# An antibody Fv against an HPr domain-containing protein

A methionine on a helix of the target, an HPr domain-containing protein from Eubacteriales, touches both chains of our starting antibody. Nonpolar side chains, serines and a few charged residues make up the rest of the site.

Target sequence: MISVKIRIDSVDKVKKFSSIITKENLNCELVEGVYILDAKSIMGIFSLDLTKPIQLNIHSDDKEILNKLQDFIVNE

Starting Fv: VH: QITLKESGPTLVKPTQTLTLTCSFSGFSLSKTGVMIGWIRQPPGKALEWLALIGRFGAELHTTSLKTRLTISKDTSKNQVVLTMTNMDPVDTATYYCARLYLDLDTNVDYFDIWGQGTTVTVSS VL: ELVLTQPPSVSAAPGQKVTISCSGSSSKFAKLSVSWYQQLPGTAPKLLIYDNSKRPSGIPDRFSGSKSGTSATLGITGLQTGDEADYYCGTLDDSDVEIVFGGGTELTVL

The predicted pose of the binder on its target:
Amino acid sequence: MISVKIRIDSVDKVKKFSSIITKENLNCELVEGVYILDAKSIMGIFSLDLTKPIQLNIHSDDKEILNKLQDFIVNE
Amino acid sequence: QITLKESGPTLVKPTQTLTLTCSFSGFSLSKTGVMIGWIRQPPGKALEWLALIGRFGAELHTTSLKTRLTISKDTSKNQVVLTMTNMDPVDTATYYCARLYLDLDTNVDYFDIWGQGTTVTVSS
Amino acid sequence: ELVLTQPPSVSAAPGQKVTISCSGSSSKFAKLSVSWYQQLPGTAPKLLIYDNSKRPSGIPDRFSGSKSGTSATLGITGLQTGDEADYYCGTLDDSDVEIVFGGGTELTVL
């Protein structure tokens, strides 16, 4: 499992992020406090506090996926 | 009991800005999985979604009206406000606010509770 | 740009069964969740069906929903005169982040 922090603080960024998740058919989750959200849920993403970095858990060993998500990944 | 009620002017002149308020009770917009939206219906015509606002103020708008719409909230007053600029006679409609419920476990959303609607006429 | 198409009107006698279709203009509709709304004359819409086939509390089981491919269907059995209303399907086009309603179907109970 790969865990990173991402920033998706606009509708356009959320759409781009969601497109990558869908095209790559990734099994991943966004974490807000005690809530674990399927990252394919675009309305769920818009229910989160998008002004802050959000933890993304990717259920994959393929680190090449991080290159496709690089534009969203931030340091804590 | 969960309720939503629309309020605002019933008559607006062309080019004016419409401001509508949705006042709600029986739930809090600060809860995850709840959003407030606006839908309109011209006389004798279909429903048209306009905008949606979430717990932290994320705004979504129908693409065709994006530049004319602003949606905002005041969580302490249990209110959501829709502003629509440059009104035209084709914008004459009944305007509804409604609660969008998002089931985070199944990723399913739907408008589960609707206000009664307010009719806005745009005429000289 | 997803469009949901419904027949403009349907009719049937009291006690009969009727179906109302909702067809999506794009293959993406096949994977989308559909909701159905009833609008009685002079009133606001009310939720009847969500997630293609589920009923909220208080909706009788004579209202049913199904979805196959790019077509969704609302079924109403045991028709009553109080069922005369407009019926709308709705969905979220998640690729464009656009909530879309069908054109509506007027049900007349003869």
């Amino acid at each position: 499992m790969i865990s990173v922090k991402i920033r998706i603080d606009s509708v356009d960024k959320v759409k781009k992020f969601s497109s990558i998740i869908t095209k790559e058919n990734l099994n991943c989750e966004l974490v807000e406090g005690v809530y674990i959200l399927d990252a394919k849920s675009i309305m769920g993403i818009f229910s989160l506090d998008l002004t802050k970095p959000i933890q993304l858990n990717i259920h994959s060993d393929d680190k090449e996926i991080l290159n496709k998500l690089q534009d969203f990944i931030v340091n804590e | 009991q969960i309720t939503l009620k629309e309020s605002g002017p019933t008559l607006v002149k062309p080019t004016q800005t419409l401001t509508l308020t949705c006042s709600f009770s029986g739930f809090s917009l600060s809860k995850t999985g709840v959003m407030i939206g606006w839908i309109r219906q011209p006389p004798g015509k279909a429903l048209e979604w306009l905008a949606l606002i979430g717990r932290f103020g994320a705004e979504l708008h129908t693409t065709s009206l994006k530049t004319r719409l602003t949606i905002s909230k005041d969580t302490s007053k249990n209110q959501v406000v829709l502003t629509m600029t440059n009104m035209d006679p084709v914008d004459t409609a009944t305007y509804y606010c409604a609660r969008l419920y998002l089931d985070l476990d199944t990723n399913v959303d739907y408008f589960d509770i609707w206000g009664q609607g307010t009719t806005v006429t745009v005429s000289s | 740009e997803l469009v949901l198409t419904q027949p403009p009107s349907v009719s049937a006698a009291p006690g009969q069964k009727v179906t109302i279709s909702c067809s999506g203009s794009s293959s993406k509709f096949a994977k989308l969740s559909v909701s159905w709304y009833q609008q009685l004359p002079g009133t606001a819409p009310k939720l009847l069906i969500y997630d293609n086939s589920k009923r909220p509390s208080g909706i009788p089981d004579r209202f049913s929903g199904s979805k196959s491919g790019t077509s969704a269907t609302l079924g109403i059995t045991g028709l009553q005169t109080g069922d005369e209303a407009d019926y709308y399907c709705g969905t979220l086009d998640d690729s464009d982040v656009e909530i879309v309603f069908g054109g509506g179907t007027e049900l007349t109970v003869l």

All structures and effects on binding here are computational predictions, not measurements. Binder residues are marked HC (heavy chain) or LC (light chain), and unmarked residues belong to the target. Numbering is sequential along each chain.

Initially, HC L52, HC L60, HC L102, LC L92 and LC I99 surround that methionine, M43, while HC R55 forms a salt bridge with E32. Each design is built on and compared with the reference, the best design so far.

## Design 1: HC T32I/LC S33P

The predicted effect of this pair on binding is favorable. In CDR-H1, HC T32 only grazes Y35 and S47, whereas isoleucine rests against Y35, plausibly offering the ring a better nonpolar partner. LC position 33 has no steady target contact before or after, and HC N107 loses its hydrogen bond to S41. The substitutions' contributions cannot be separated, and both enter the reference.

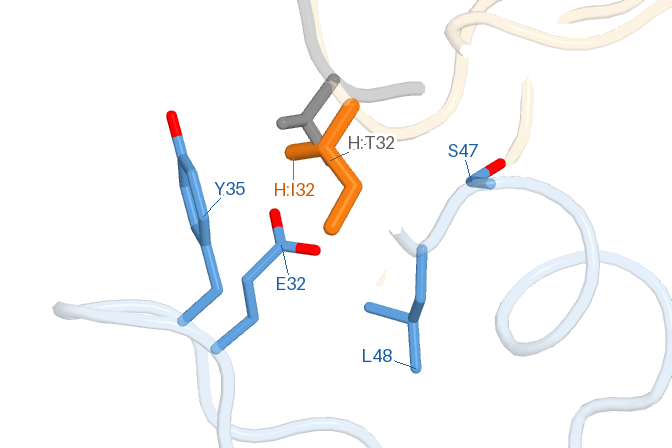
HC T32I near E32, Y35, S47 and L48, with the old side chain gray, the new one orange and target residues blue. The close-ups each come from a single predicted structure, whose polar contacts are dashed; the text counts only contacts that most of the models share.

## Design 2: HC R55K/L104K

With these two lysines, the modelled interaction is undermined. HC K55 loses the salt bridge to E32 and merely brushes S47, while HC K104 gives up a faint contact with L37. Lysine keeps arginine's charge but may lack the reach and geometry needed here. The reference stands.

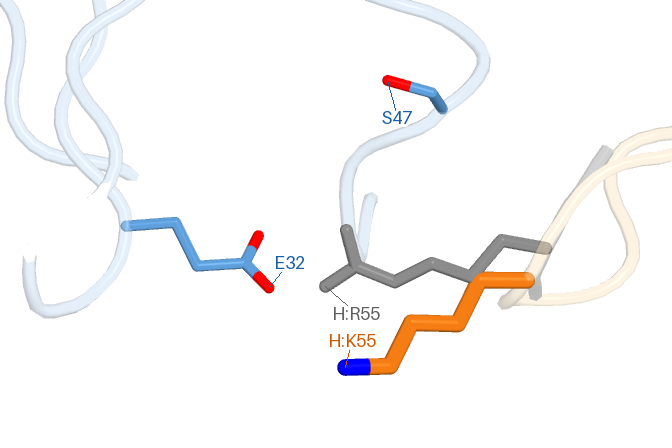
HC R55K with target E32 and S47.

## Design 3: HC N107H/LC L92W

This variant's predicted affinity probably sinks below the reference, so it is dropped. HC H107 keeps contact with D38 and S41 and adds L37, but its hydrogen bond to D38 now goes to the backbone. LC W92 touches I42 and M43, as leucine did. Elsewhere M43 exchanges partners, losing HC L60 and LC I99, which may reflect crowding.

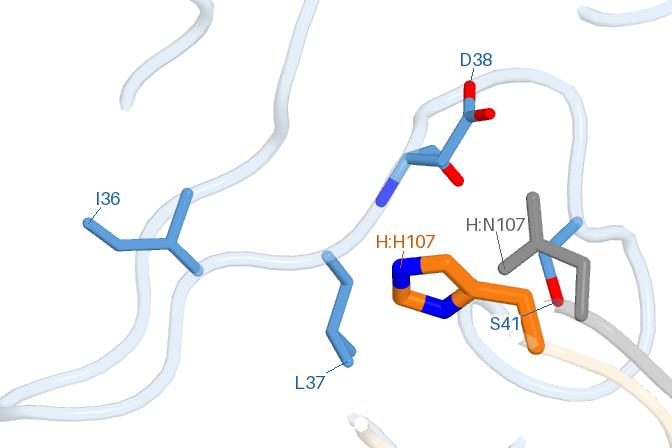
HC N107H with target I36, L37, D38 and S41.

## Design 4: HC L60I/LC D96Y

The computed effect on binding is unfavorable. HC I60 retains M43 and F46 but loses V11, perhaps because isoleucine branches closer to the backbone. LC Y96, like the aspartate before it, hardly reaches K15. Neither substitution is kept.

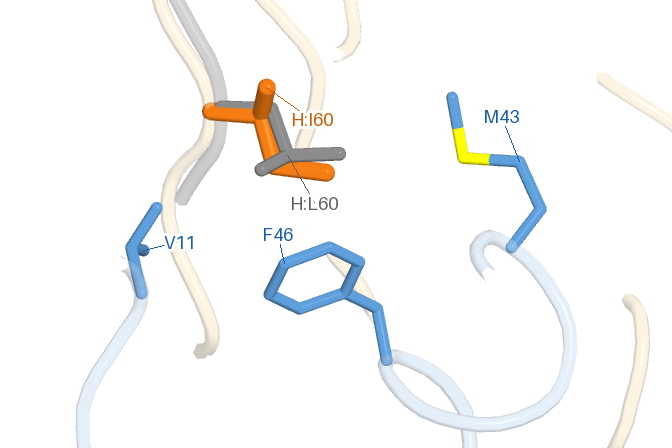
HC L60I with target V11, M43 and F46.

## Design 5: HC F56Y

After HC F56Y, the predicted interaction is essentially undisturbed. Either ring lies against the loop residues L48 and D49, and the added hydroxyl finds no evident partner. The reference keeps phenylalanine.

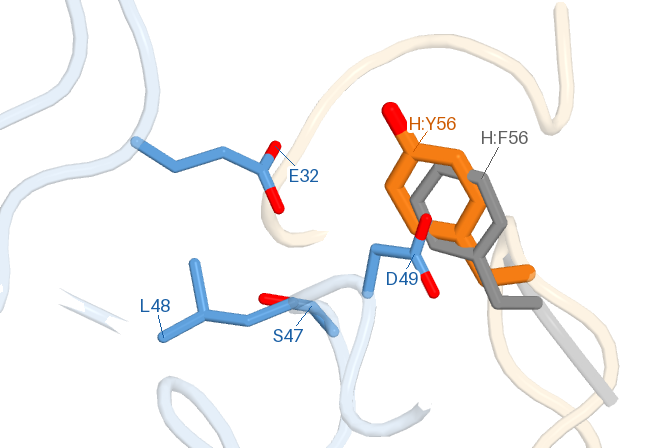
HC F56Y with target E32, S47, L48 and D49.

## Design 6: LC D94T/D96E

This variant's modelled affinity probably stays level with the reference. LC T94 settles against I42, which aspartate only skimmed, and LC E96 makes a backbone hydrogen bond to K15. These closer contacts bring no clear benefit, and the pair is set aside.

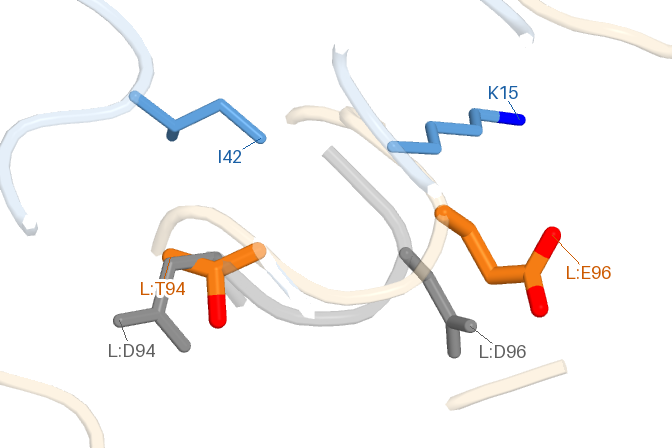
LC D94T/D96E with target K15 and I42.

## Design 7: HC A58T/LC D94T

The predicted effect of the two threonines is favorable, and both are carried forward. Marginal contacts become real packing, with HC T58 against F46 and LC T94 against I42. Threonine's methyl group may suit these nonpolar partners. Meanwhile HC M35 loses F46 and S47. Design 6 hints that LC D94T is insufficient by itself, but HC A58T is not tested alone.

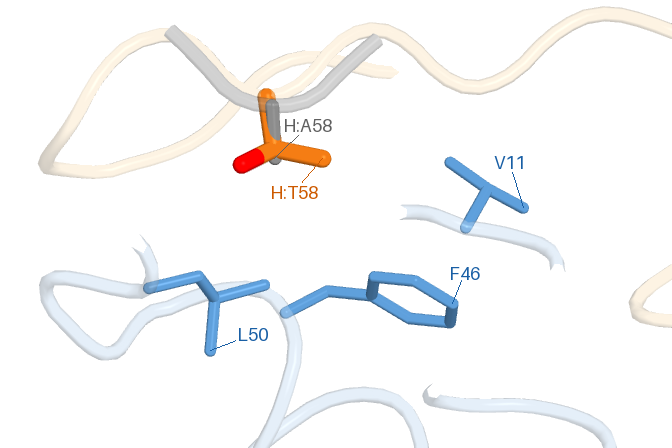
HC A58T with target V11, F46 and L50.

## Design 8: LC D96E

With LC D96E alone, the computed interaction is about the same. The hydrogen bond to K15 appears again, but it uses the binder's backbone, so the longer acidic side chain seems to add little. Aspartate stays.

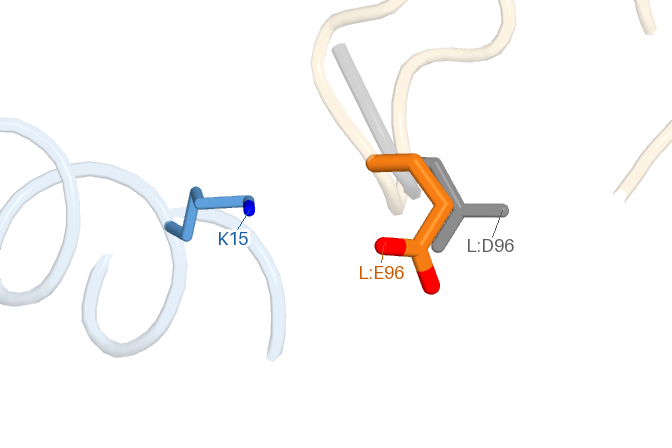
LC D96E with target K15.

## Design 9: HC L52I/L104F

This variant's expected affinity probably falls below the reference, which is retained. HC I52 still meets M43, and HC F104 still meets L37. Elsewhere HC L102 loses M43 while CDR-H1 gains contacts, so the contacts offer no clear explanation.

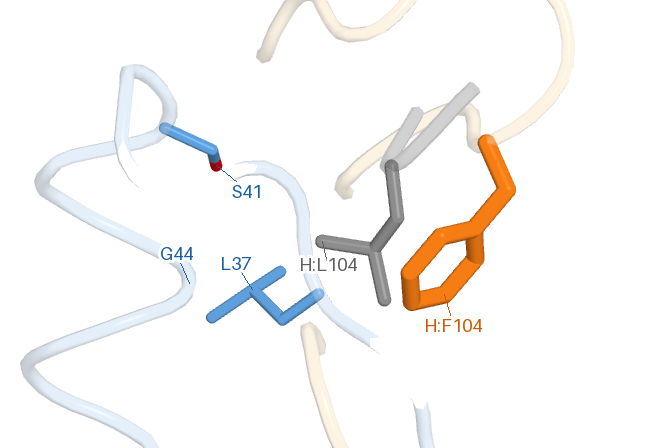
HC L104F with target L37, S41 and G44.

## Design 10: HC L100Y

The predicted effect on binding is roughly null. Tyrosine presses against M43, which leucine scarcely reached, and CDR-H1 gains contacts with F46 and S47. However, HC L102 loses M43 and HC L104 loses L37, so gains and losses may cancel. The reference is unchanged.

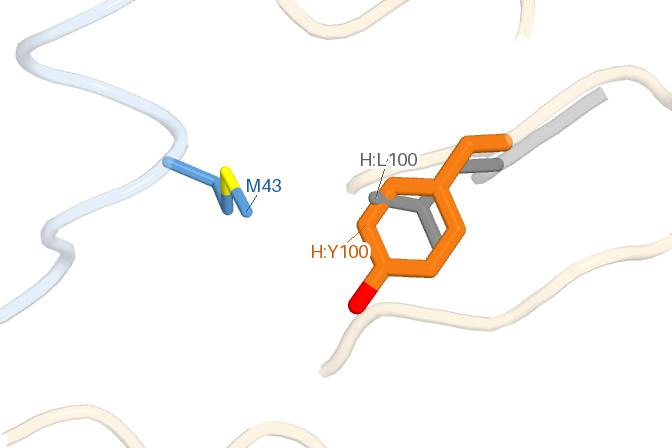
HC L100Y with target M43.

## Design 11: HC L52P/R55H

Owing to this pair, the modelled interaction is severely undermined. HC P52 nearly loses M43, and HC H55 has no steady target contact, which removes the E32 salt bridge and packing against S47. Histidine is shorter than arginine and mostly uncharged, and proline may distort CDR-H2. Either could contribute, and both are discarded.

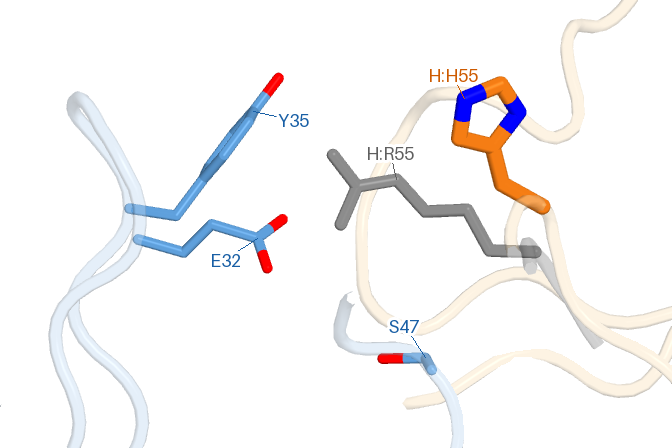
HC R55H with target E32, Y35 and S47.

## Design 12: HC L102F

The HC L102F variant's predicted affinity probably matches the reference. The ring keeps M43 and adds G44, where the absence of a side chain may leave room, but HC L104 loses L37. The substitution appears tolerated, though it is not adopted.

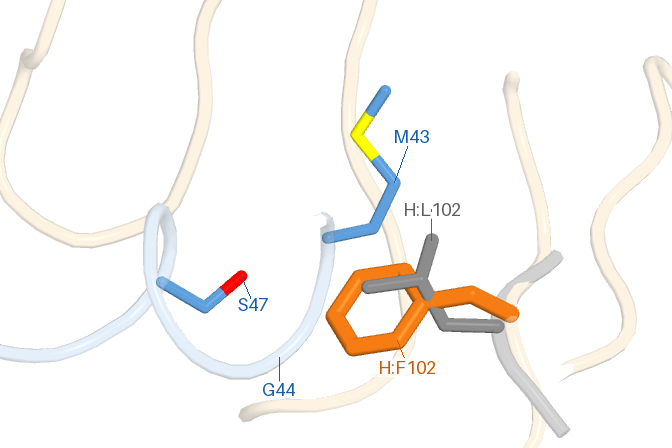
HC L102F with target M43, G44 and S47.

## Design 13: HC F56N/L102W

The computed effect of this pair is unfavorable. HC W102 spreads across L37, M43, G44 and S47 and hydrogen bonds to S41. HC N56 trades aromatic packing against L48 and D49 for a hydrogen bond to the L48 backbone. The lost ring may outweigh the gains, or tryptophan may fit with strain. The reference holds.

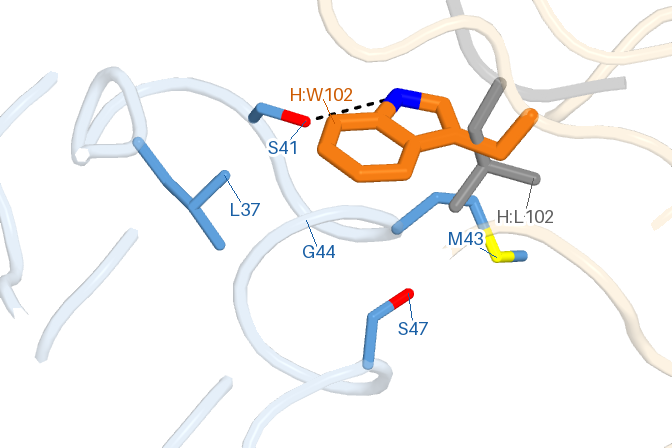
HC L102W with target L37, S41, M43, G44 and S47.

## Design 14: HC M35F

Due to HC M35F, the predicted interaction is reinforced. In the reference, HC M35 lies against M43 only, while phenylalanine spans M43, F46 and S47. HC G33 also gains a backbone hydrogen bond to S47. A rigid ring plausibly covers this helix face better than a flexible chain does. This single substitution earns the credit and joins the reference.

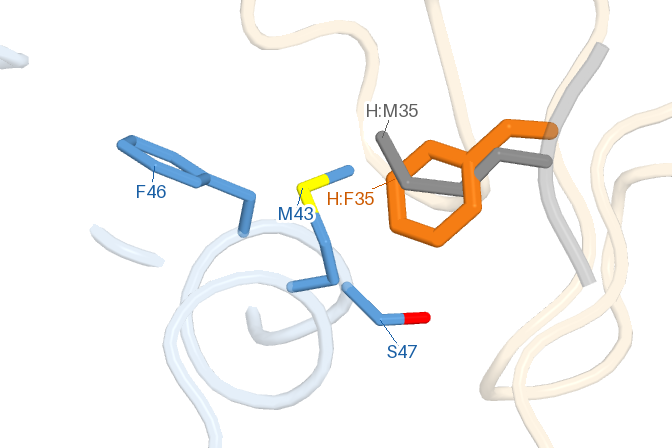
HC M35F with target M43, F46 and S47.

## Design 15: HC R55Y/LC L92W

This variant's modelled affinity probably sinks far below the reference. HC R55 bridges to E32, lies against S47 and hydrogen bonds to its backbone, and tyrosine does none of this. LC W92 keeps M43, but HC L52 loses it. Both positions also changed in earlier setbacks, so neither can take sole blame. The pair is rejected.

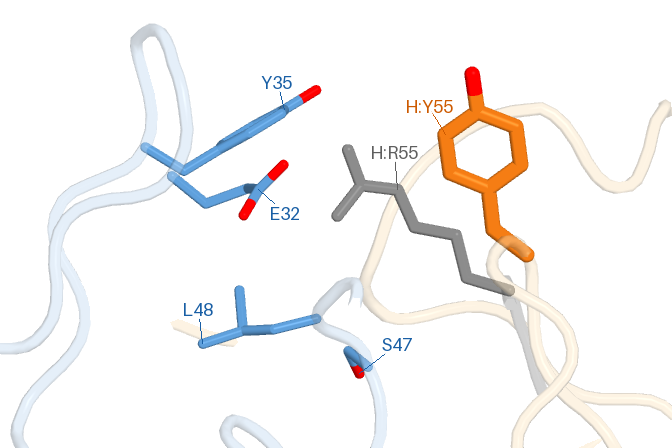
HC R55Y with target E32, Y35, S47 and L48.

## Design 16: HC G33Y/LC V97E

The predicted effect on binding is strongly unfavorable, and the reference remains. HC Y33 gains a hydrogen bond to E32 and touches Y35, L37 and S47, but glycine's backbone bond to S47 disappears and HC I32 loses Y35. LC E97 adds a salt bridge with K15 while still lying against I42 and F46. Placing a charge on that nonpolar patch may be costly, as may crowding CDR-H1.

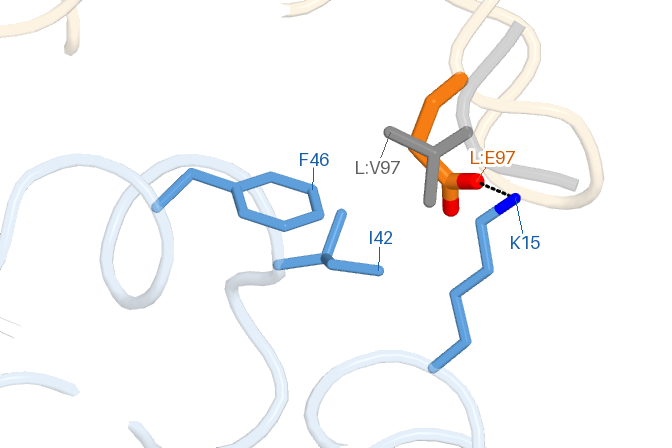
LC V97E with target K15, I42 and F46.

## The final design: HC T32I/M35F/A58T and LC S33P/D94T

Design 14 is the overall best. It is predicted to bind far better than the start, and its interface is modelled with confidence.

Final Fv: VH: QITLKESGPTLVKPTQTLTLTCSFSGFSLSKIGVFIGWIRQPPGKALEWLALIGRFGTELHTTSLKTRLTISKDTSKNQVVLTMTNMDPVDTATYYCARLYLDLDTNVDYFDIWGQGTTVTVSS VL: ELVLTQPPSVSAAPGQKVTISCSGSSSKFAKLPVSWYQQLPGTAPKLLIYDNSKRPSGIPDRFSGSKSGTSATLGITGLQTGDEADYYCGTLDTSDVEIVFGGGTELTVL

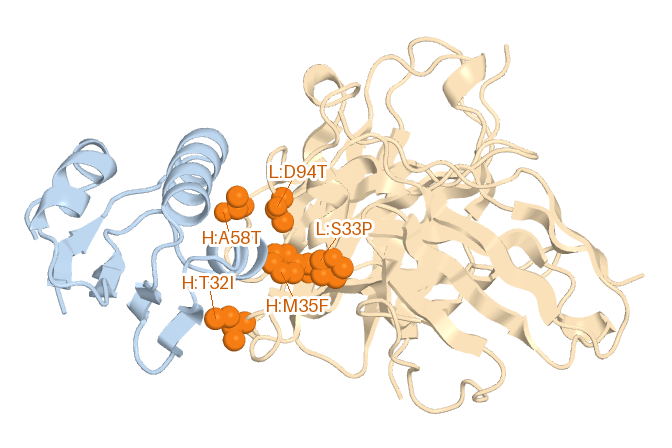
The final complex, with the target pale blue, the binder pale orange and side chains that differ from the start as orange spheres.

## What this target wants

The predictions favor nonpolar cover over I42, M43 and F46. An aromatic ring at HC 35 has the most direct support, alongside leucines at HC 52, HC 60, HC 102 and LC 92, and valine at LC 97. Around this core, they favor isoleucine at HC 32 against Y35, threonines at HC 58 and LC 94, and an aromatic ring at HC 56 against L48 and D49.

The favored polar contacts are arginine at HC 55 for E32 and S47, and the backbone of HC G33 for S47. Every design replacing that arginine fares worse, though each carries a second substitution.

With the same caution about paired changes, the predictions discourage tryptophan at LC 92, proline or isoleucine at HC 52, bulk at HC 33 and charge at LC 97. Extra contacts alone are a poor guide, especially when they displace existing ones.